The binder covers a largely helical surface of a bacterial anti-sigma factor antagonist, where leucine, isoleucine, methionine and aromatic side chains lie among small, polar and charged residues. The binder is an antibody Fv, made of a heavy variable domain (VH) and a light one (VL). Every structure and outcome here is computed, and none comes from an assay.

Target sequence: MSVKANVRNDEETIEIEVSGRFDFNVHREFREAYENIDQKIEHPKYIINLGGTDYMDSSALGMLLLLREYAGGNGANIAITKCREEIKEILNISNFHLLFNVESVTH

Starting design: VH: EVQLVQSGAEVKKPGSSVKVSCKASGGSSILYGISWVRQAPGQGLEWMGVILPEVDRTNYAQKFQGRVTITADESTSTAYMELSSLRSEDTAVYYCAREDLVLFVLDSWGQGTLVTVSS VL: NFMLTQPHSVSESPGKTVTISCTRSSGSIRYSPVQWYQQRPGSAPTTVIYEHTKRFSGVPDRFSGSIDSSSNSASLTISGLKTEDEADYYCQSAELVQFYLVFGGGTKLTVL

Predicted complex (target, then binder):
């Protein structure tokens, strides 16, 4: 599967991993990853792990925004992690660093 | 497979208000927007605002801020657009359209509602 | 906020190819999706192209969309032009964060 979701050990954080292309073809998988979490997590933190993501387009940006609305809008706690430099640049150009905690590319 | 059916044409006097309904049938319960777009005679399309009914969030074009109110009733799958303090320039066809919140495309359009403002 | 600028009108003969441009005034056109709508007189708009290049269901393959990042513009291209293609065409994009939609001014296509 190109999208995987896990509850982290703290039982308050949902990590969603996207592998390969982050485009509209994974829209249903991505939505199910956060809607179908078996849970009583009231205000989860989301980690969107893009370490395996090699392509991202405007539909991926829309999917991230839709997650943010689902997660409480301005109150949402979402980090985007492990981005390759080109993915990080797309997020920065689109001002997503103002809405999401976009982690720096690690060494 | 969403179909949008709007209320009928209206004739209004300046200074009054109009409320247009837009009933959706079909489709899923996923997060979506209902946008309102108007078109004055011989003119282009003008976006007025959107409601995201599941999260009760609205946003309006600055031009209409303070005069437009967009609401939704999820129990009837109906969105409403109310425009107040009508003027002759508000004579237009008013469309509702379903906005895909991932693609930002209006993928289904209502048939349009003609609102005529005449004194 | 940004604007989308389209030519007011274009015309071409049946069988030929026409291209309608849509230029974005600020922000990158690449990272905000561009849609194209067709509107025949007296009718609601219908979707032709979404996400820059993808044809909506039922749209003939002679309709195509593209973008050019260097000119910050999108294009709708109609090949094998038919008289039934005579309509108004609108581009549309978005300010993603606010779910705010922006339409171009529209282009009247006349088929000879």
């Amino acid at each position: 599967m190109s999208v995987k979701a896990n509850v982290r050990n703290d039982e308050e954080t949902i990590e969603i991993e996207v592998s390969g292309r982050f485009d509209f073809n994974v829209h249903r998988e991505f939505r199910e990853a956060y809607e179908n979490i078996d849970q009583k997590i009231e205000h989860p933190k989301y980690i969107i792990n893009l370490g395996g993501t090699d392509y991202m387009d405007s539909s991926a940006l829309g999917m991230l925004l839709l997650l943010r609305e689902y997660a409480g809008g301005n109150g949402a706690n979402i980090a985007i992690t492990k981005c390759r430099e080109e993915i990080k640049e797309i997020l920065n150009i689109s001002n997503f660093h103002l809405l999401f905690n976009v982690e720096s590319v690690t060494h | 497979e969403v179909q949008l059916v709007q209320s009928g044409a209206e004739v209004k006097k300046p200074g009054s208000s109009v409320k247009v309904s837009c009933k959706a049938s079909g489709g899923s319960s996923i997060l979506y927007g209902i946008s309102w777009v108007r078109q004055a005679p011989g003119q282009g399309l003008e976006w007025m605002g959107v409601i995201l009914p599941e999260v009760d969030r609205t946003n309006y074009a600055q031009k209409f801020q303070g005069r437009v109110t967009i609401t939704a009733d999820e129990s009837t799958s109906t969105a409403y657009m109310e425009l107040s303090s009508l003027r002759s320039e508000d004579t237009a066809v008013y469309y509702c359209a379903r906005e895909d919140l991932v693609l930002f495309v209006l993928d289904s359009w209502g048939q349009g509602t003609l609102v005529t403002v005449s004194s | 906020n940004f604007m989308l600028t389209q030519p007011h009108s274009v015309s071409e003969s049946p069988g030929k190819t026409v291209t309608i441009s849509c230029t974005r005034s600020s922000g990158s056109i690449r990272y905000s999706p561009v849609q194209w709508y067709q509107q025949r007189p007296g009718s609601a708009p219908t979707t032709v192209i979404y996400e820059h290049t993808k044809r909506f269901s039922g749209v003939p393959d002679r309709f195509s969309g593209s973008i050019d990042s260097s000119s910050n513009s999108a294009s709708l291209t109609i090949s094998g032009l038919k008289t039934e293609d005579e309509a108004d065409y609108y581009c549309q994009s978005a300010e993603l964060v606010q779910f705010y939609l922006v339409f171009g001014g529209g282009t009247k296509l006349t088929v000879l």

Numbering runs sequentially along each chain and follows no antibody scheme. Binder residues carry VH or VL, and residues with no chain label belong to the target.

In the starting model, CDR-H3 lays VH Leu101, VH Val102 and VH Leu103 over a patch that includes Phe24, Met63 and Leu66. The light chain reaches Leu61, Ile90, Ile93 and Leu99, while VH Arg57 pairs with Glu69. Each candidate is built on the running best and compared with it, beginning with this design.

When introduced into this binder, VH Arg57Ser has no appreciable effect on predicted binding. The CDR-H2 arginine lies against Glu69 and forms a salt bridge with it, whereas serine offers a hydrogen bond to the same residue. A neutral polar partner appears sufficient for Glu69 in this background. The starting design stays the running best.

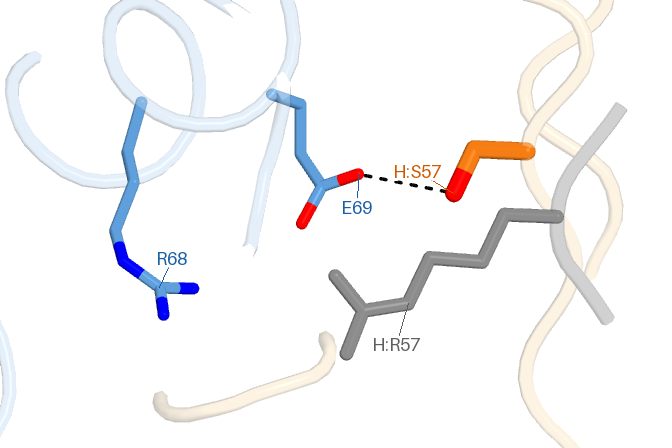
VH Arg57Ser is shown near Arg68 and Glu69, with the old side chain in gray, the new one in orange and target residues in blue. Throughout, dashed lines are the polar contacts of just the one model drawn; only those that persist from model to model count as bonds in the text.

The VL Pro33Gln change seems to hurt predicted binding. This CDR-L1 proline only grazes Ser58, and the glutamine variant cannot be placed on the target with confidence, so contacts do not explain the loss. Proline restricts the backbone and may help shape the loop. It is retained.

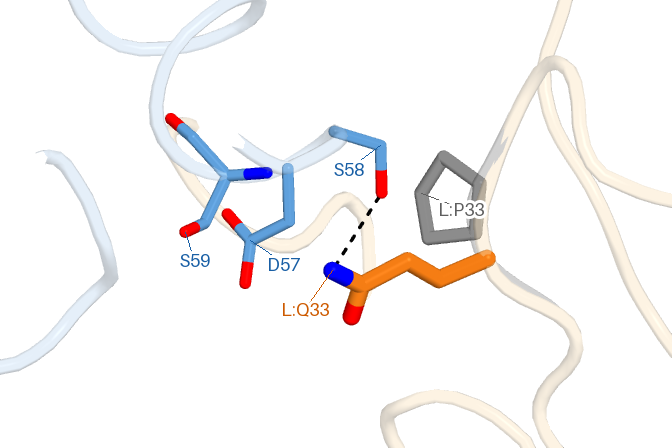
VL Pro33Gln is shown with target residues Asp57, Ser58 and Ser59.

For VH Leu103Phe + VL Glu51Tyr, the predicted outcome is a loss of affinity. Beforehand, VH Leu103 in CDR-H3 rests on Phe24, and VL Glu51 in CDR-L2 sits close to the similarly charged Asp57. Tyrosine would remove that repulsion, but both substitutions add bulky rings, and no reliable bound arrangement emerges. Neither can be blamed individually, and both are dropped.

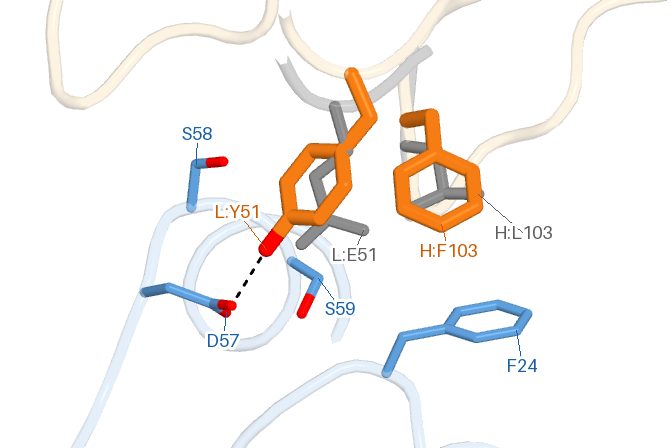
VH Leu103Phe + VL Glu51Tyr is shown with target residues Phe24, Asp57, Ser58 and Ser59.

Introducing VH Leu101Thr leaves modelled binding about the same. The CDR-H3 leucine presses against Leu66, which the shorter, more polar threonine hardly reaches. Meanwhile VH Val55 gains contact with Tyr70, possibly offsetting the difference. The running best keeps its leucine.

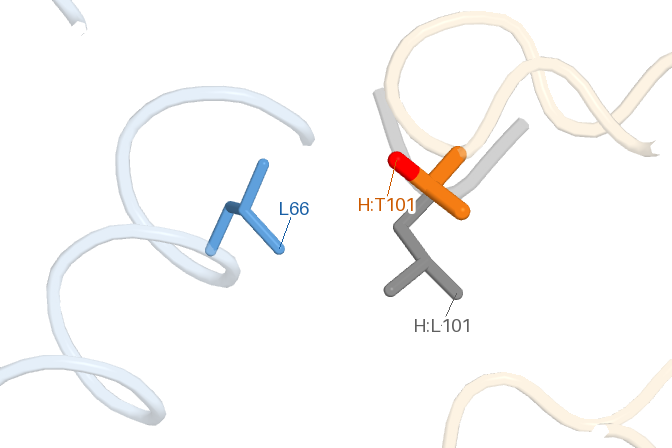
VH Leu101Thr is shown beside target residue Leu66.

The VH Leu31Asp change seems to help, with a large gain in predicted affinity. Leucine at this CDR-H1 position lies against Leu66 and Tyr70, while aspartate forms a salt bridge with the target's Arg31. The likely lesson is that a position within reach of this arginine is better used for a complementary charge than for more hydrophobic contact. This candidate becomes the running best.

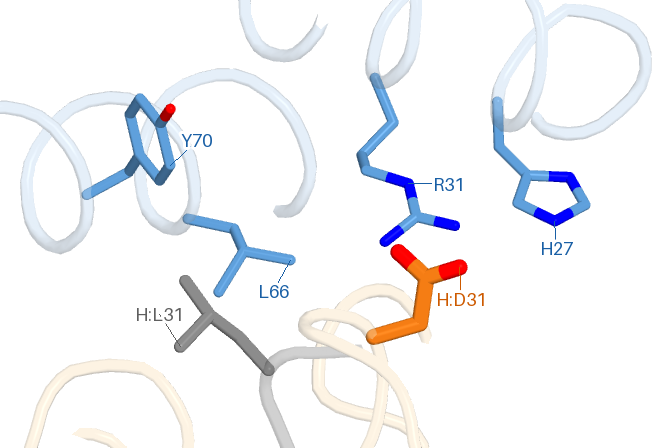
VH Leu31Asp is shown with target residues His27, Arg31, Leu66 and Tyr70.

The next candidate is VH Arg57Glu, and its predicted outcome is weaker binding. The salt bridge from CDR-H2 to Glu69 gives way to two negative charges close together. Since serine is tolerated here in the starting background, repulsion is a more plausible cause than loss of the bridge alone. The arginine stays.

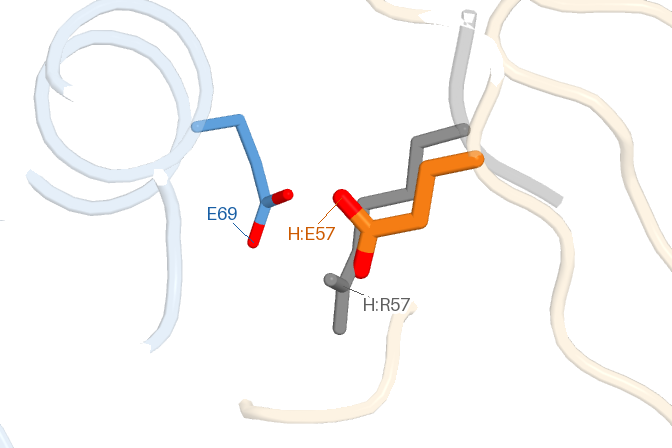
VH Arg57Glu is shown beside target residue Glu69.

When introduced into the running best, VH Val55Phe improves predicted binding. Valine in CDR-H2 touches Glu69, and the larger ring extends to Tyr70 as well. Nearby, VH Asp31 gains contact with Leu66, VH Glu54 forms a salt bridge with Arg31, and VH Val102 meets His27, although VH Ile30 loses contact with Tyr70. The benefit may come both from aromatic packing and from a better seating of the neighboring loops. The substitution is carried forward with VH Leu31Asp.

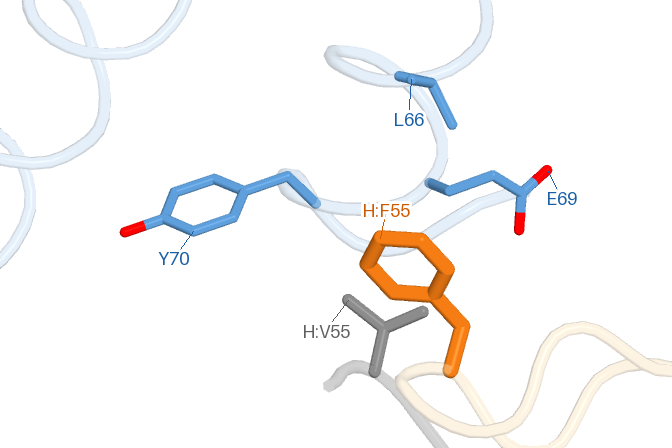
VH Val55Phe is shown with target residues Leu66, Glu69 and Tyr70.

The VL Tyr31Val + VL Val97Tyr pair seems to hurt in the model. In CDR-L1, the tyrosine covers Ile90 and Ile93, whereas valine touches Ile93 and Ser94. In CDR-L3, VL Val97 contacts Phe96 and Leu99 in the running best, and its replacement keeps only Leu99. Each position gives up a hydrophobic partner, which could explain the decline, but their shares cannot be separated. Neither substitution is kept.

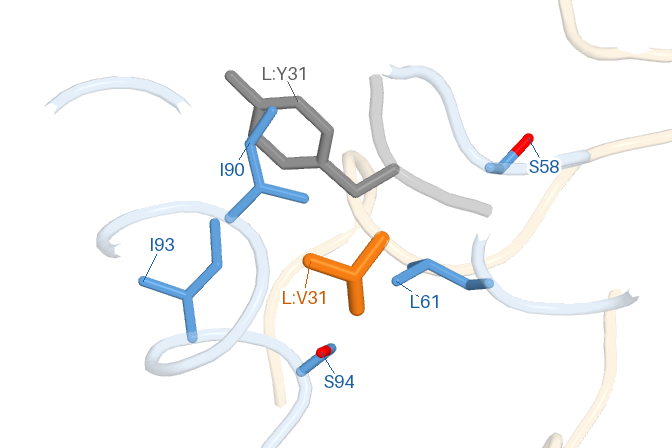
VL Tyr31Val is shown with target residues Ser58, Leu61, Ile90, Ile93 and Ser94.

For VL Glu51Arg + VL Leu96Phe, the prediction is a loss of affinity. Arginine turns the like-charge pairing with Asp57 into a salt bridge. In CDR-L3, phenylalanine keeps the leucine's contact with Leu61 and adds Ser58, Ser94 and Phe96, while VH Phe104 gains Gly62. These contacts look favorable and do not explain the result. Crowding by the ring or the cost of burying an arginine is possible, but neither is isolated. The running best is unchanged.

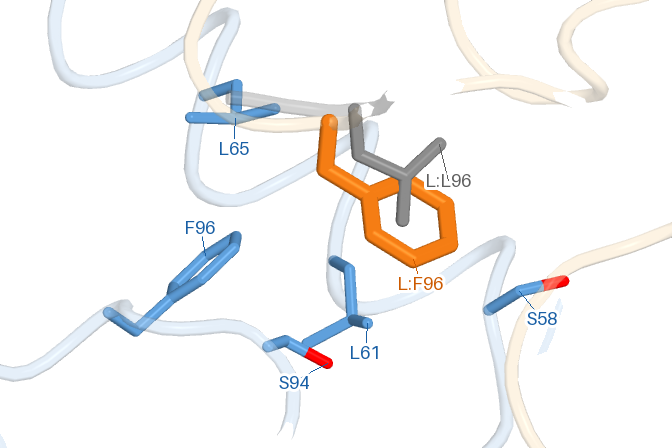
VL Leu96Phe is shown with target residues Ser58, Leu61, Leu65, Ser94 and Phe96.

Introduced together, VL Ser28Pro + VL Phe99Met improve computed binding. The CDR-L1 serine has no consistent partner on the target, while proline settles against Ile93. In CDR-L3, the phenylalanine lies on Leu65 in this background, and methionine lies along Glu69 instead. The heavy chain also gains contacts: VH Phe104 with Leu65, VH Phe55 with Leu66, and VH Val102 with Gly62. A stiffer CDR-L1 or a more flexible CDR-L3 side chain might allow this closer fit, though the credit belongs to the pair. Both join the running best.

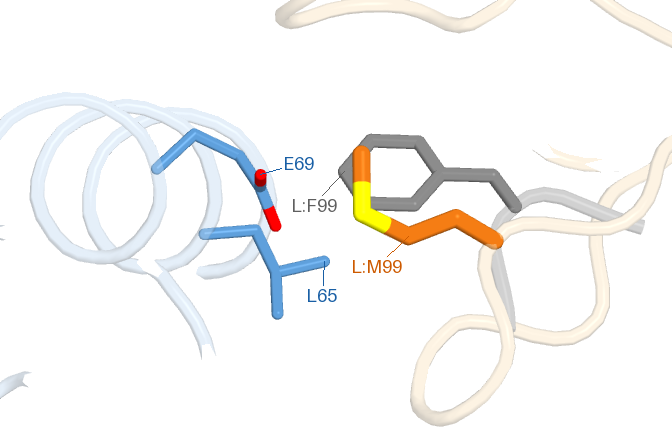
VL Phe99Met is shown with target residues Leu65 and Glu69.

The VH Phe55Arg + VH Arg57Asn change seems to weaken predicted binding. The ring that spans Leu66, Glu69 and Tyr70 becomes an arginine that forms a salt bridge with Glu69, hydrogen bonds to its backbone and touches Gly72. VH Asn57 stays against Glu69, with a hydrogen bond in place of the former salt bridge. VH Glu54 gains Glu69 and Tyr70, but VL Leu96 loses Leu65 and VL Met99 loses Glu69. The new polar bonds apparently do not repay the lost packing, and the pair is set aside.

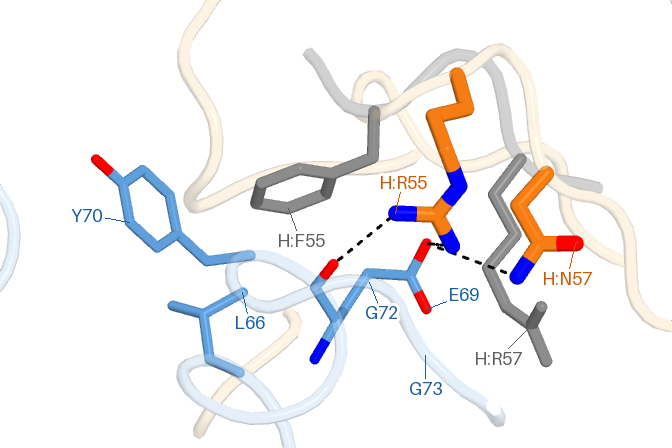
VH Phe55Arg + VH Arg57Asn is shown with target residues Leu66, Glu69, Tyr70, Gly72 and Gly73.

With VH Ile30Val + VL Leu96Val, the predicted outcome is lower affinity. Either residue at VH position 30, in CDR-H1, only brushes Arg31. VL Leu96 reaches Leu61, Leu65 and Phe96, and the shorter valine misses Leu65. VL Val97 picks up Phe96, but the contacts of VH Phe55 with Leu66, VH Val102 with Gly62 and VH Phe104 with Leu65 all disappear. Trimming these side chains seems to loosen the wider interface, with neither substitution tested alone. Both are discarded.

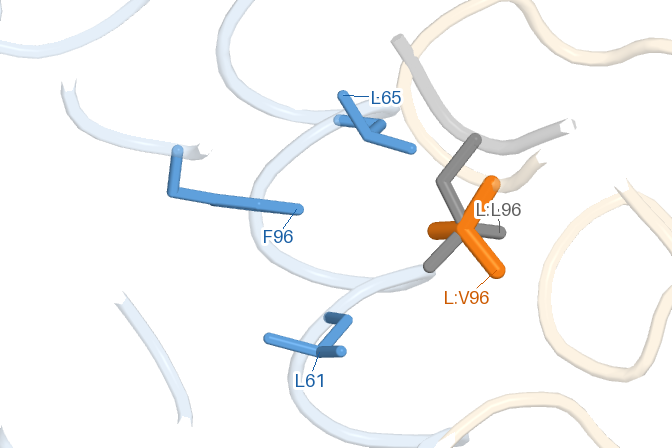
VL Leu96Val is shown with target residues Leu61, Leu65 and Phe96.

When placed in the running best, VH Asp31Ser + VH Leu101Tyr impair modelled binding. The aspartate hydrogen bonds to His27, lies against His27 and Leu66, and pairs with Arg31. Serine retains only a glancing contact with Arg31. At VH position 101, tyrosine contacts Leu66 as leucine does. Loss of the aspartate's network is a plausible cause, consistent with the large gain from VH Leu31Asp alone, although a cost from tyrosine is not excluded. The running best stands.

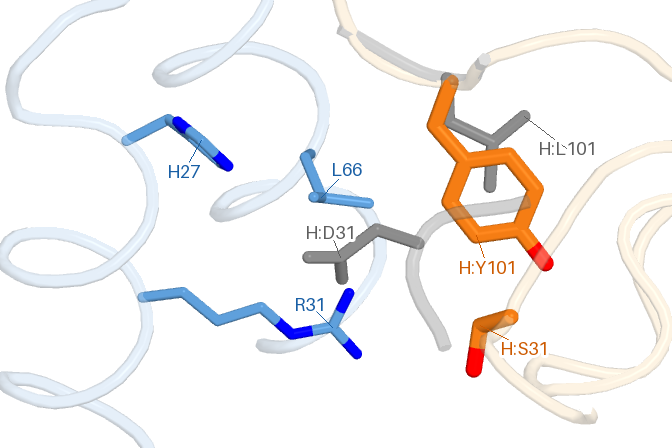
VH Asp31Ser + VH Leu101Tyr is shown with target residues His27, Arg31 and Leu66.

The VL Leu96Ile change seems to hurt computed binding. Isoleucine keeps Leu61 and Phe96 but loses Leu65, and VL Val97 gains Phe96, just as in the valine-containing candidate. Leucine and isoleucine are the same size, so this single substitution points to shape: branching next to the backbone probably fits this site less well. Leucine is retained.

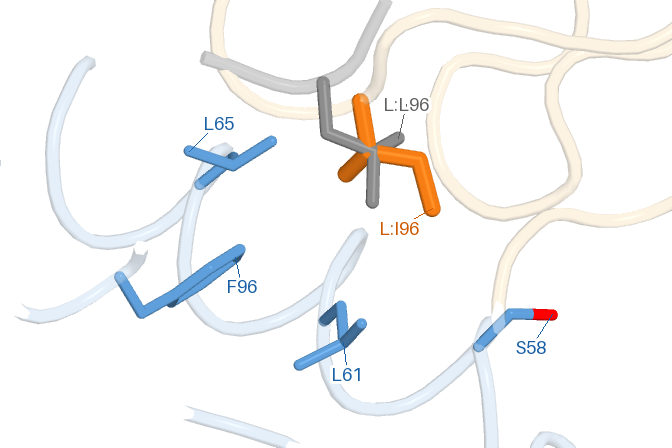
VL Leu96Ile is shown with target residues Ser58, Leu61, Leu65 and Phe96.

For VL Leu96Phe + VL Val97Asp, the predicted outcome is a large loss of affinity. Phenylalanine keeps Leu61, Leu65 and Phe96 and adds Ser58. Aspartate stays against Asn95 and hydrogen bonds to it, but gives up the valine's contact with Leu99. Elsewhere, VH Phe55 loses Leu66, VH Val102 loses Gly62 and VL Met99 loses Glu69. A charge beside a hydrophobic patch may be costly, and the bulky ring may shift the Fv, but the two effects are not separated. Neither substitution goes forward.

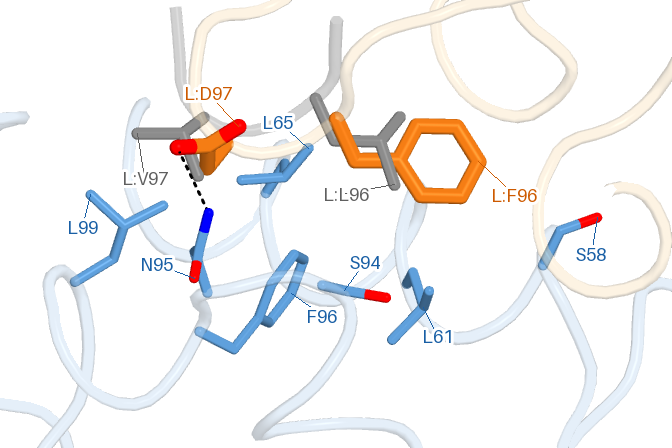
VL Leu96Phe + VL Val97Asp is shown with target residues Ser58, Leu61, Leu65, Ser94, Asn95, Phe96 and Leu99.

Introducing VL Arg30Ser impairs predicted binding. Both arginine and serine at this CDR-L1 position merely skim Ser58, so the local contacts offer no explanation. VL Met99 loses its contact with Glu69, which suggests an indirect effect on how the loops sit. The arginine remains.

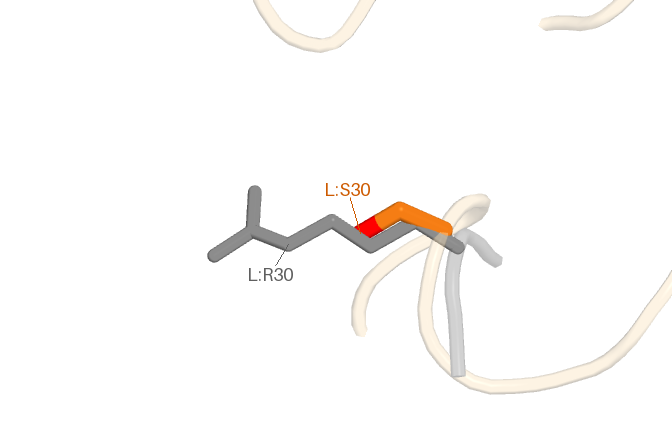
VL Arg30Ser is shown with no target residue near enough to be drawn.

The VL Val97Phe change seems to reduce expected affinity. The ring keeps the valine's contacts with Asn95 and Leu99 and adds Leu98. However, the adjacent VL Leu96 loses Leu65 and Phe96, and VL Met99 loses Glu69. The larger side chain probably makes its extra contact by displacing the rest of CDR-L3. Valine is kept.

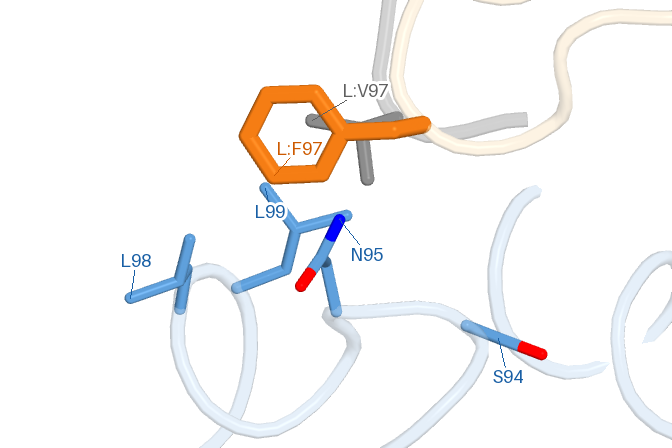
VL Val97Phe is shown with target residues Ser94, Asn95, Leu98 and Leu99.

The best design overall carries VH Leu31Asp + VH Val55Phe + VL Ser28Pro + VL Phe99Met. Its predicted binding ranks far above that of the starting design, and its interface is modelled with confidence.

Final design: VH: EVQLVQSGAEVKKPGSSVKVSCKASGGSSIDYGISWVRQAPGQGLEWMGVILPEFDRTNYAQKFQGRVTITADESTSTAYMELSSLRSEDTAVYYCAREDLVLFVLDSWGQGTLVTVSS VL: NFMLTQPHSVSESPGKTVTISCTRSSGPIRYSPVQWYQQRPGSAPTTVIYEHTKRFSGVPDRFSGSIDSSSNSASLTISGLKTEDEADYYCQSAELVQMYLVFGGGTKLTVL

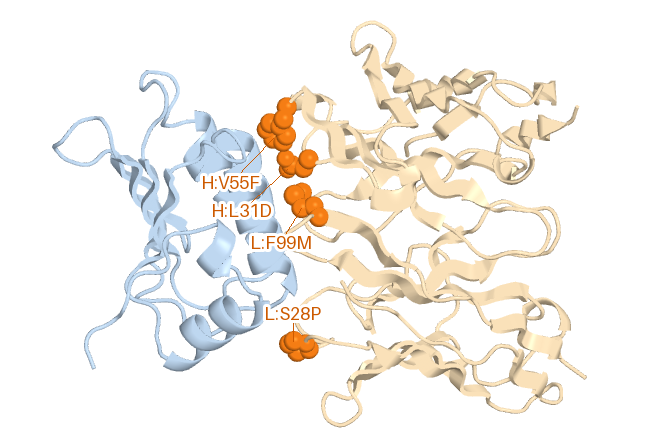
The whole final complex is shown with the target in pale blue, the binder in pale orange and the side chains that differ from the start as orange spheres.

On the heavy chain, the predictions most clearly favor aspartate at VH position 31, where it meets the target's Arg31 and His27, and phenylalanine at VH position 55, across Leu66, Glu69 and Tyr70. Each is supported by a single substitution. VH Glu54 also pairs with Arg31, though it lies near the like-charged Glu35. VH position 57 suits a positive or neutral polar partner for Glu69. CDR-H3 supplies hydrophobic cover, with VH Val102 against Phe24, His27, Ser59, Gly62 and Met63, VH Leu103 on Phe24 and VH Phe104 on Leu65. VH Leu101 rests on Leu66, but threonine is tolerated there in the starting background.

On the light chain, the predictions favor leucine at VL position 96, among Leu61, Leu65 and Phe96, and a small hydrophobic residue at VL position 97, beside Asn95 and Leu99. VL Pro28 and VL Met99 are favored as a pair. VL Tyr31 covers Ile90 and Ile93, although its value is not tested alone. VL Arg30 and VL Pro33 are worth keeping despite their modest direct contact.

The predictions argue against a negative charge at VH position 57, isoleucine at VL position 96 and a bulky ring at VL position 97. Less directly, paired substitutions count against valine or phenylalanine at VL position 96 and aspartate at VL position 97. Relieving the repulsion between VL Glu51 and Asp57 remains an open question, since both replacements come with another substitution and both candidates rank lower. Overall, the models favor a matching charge at Arg31 and hydrophobic side chains shaped to fit without costing neighboring residues their contacts.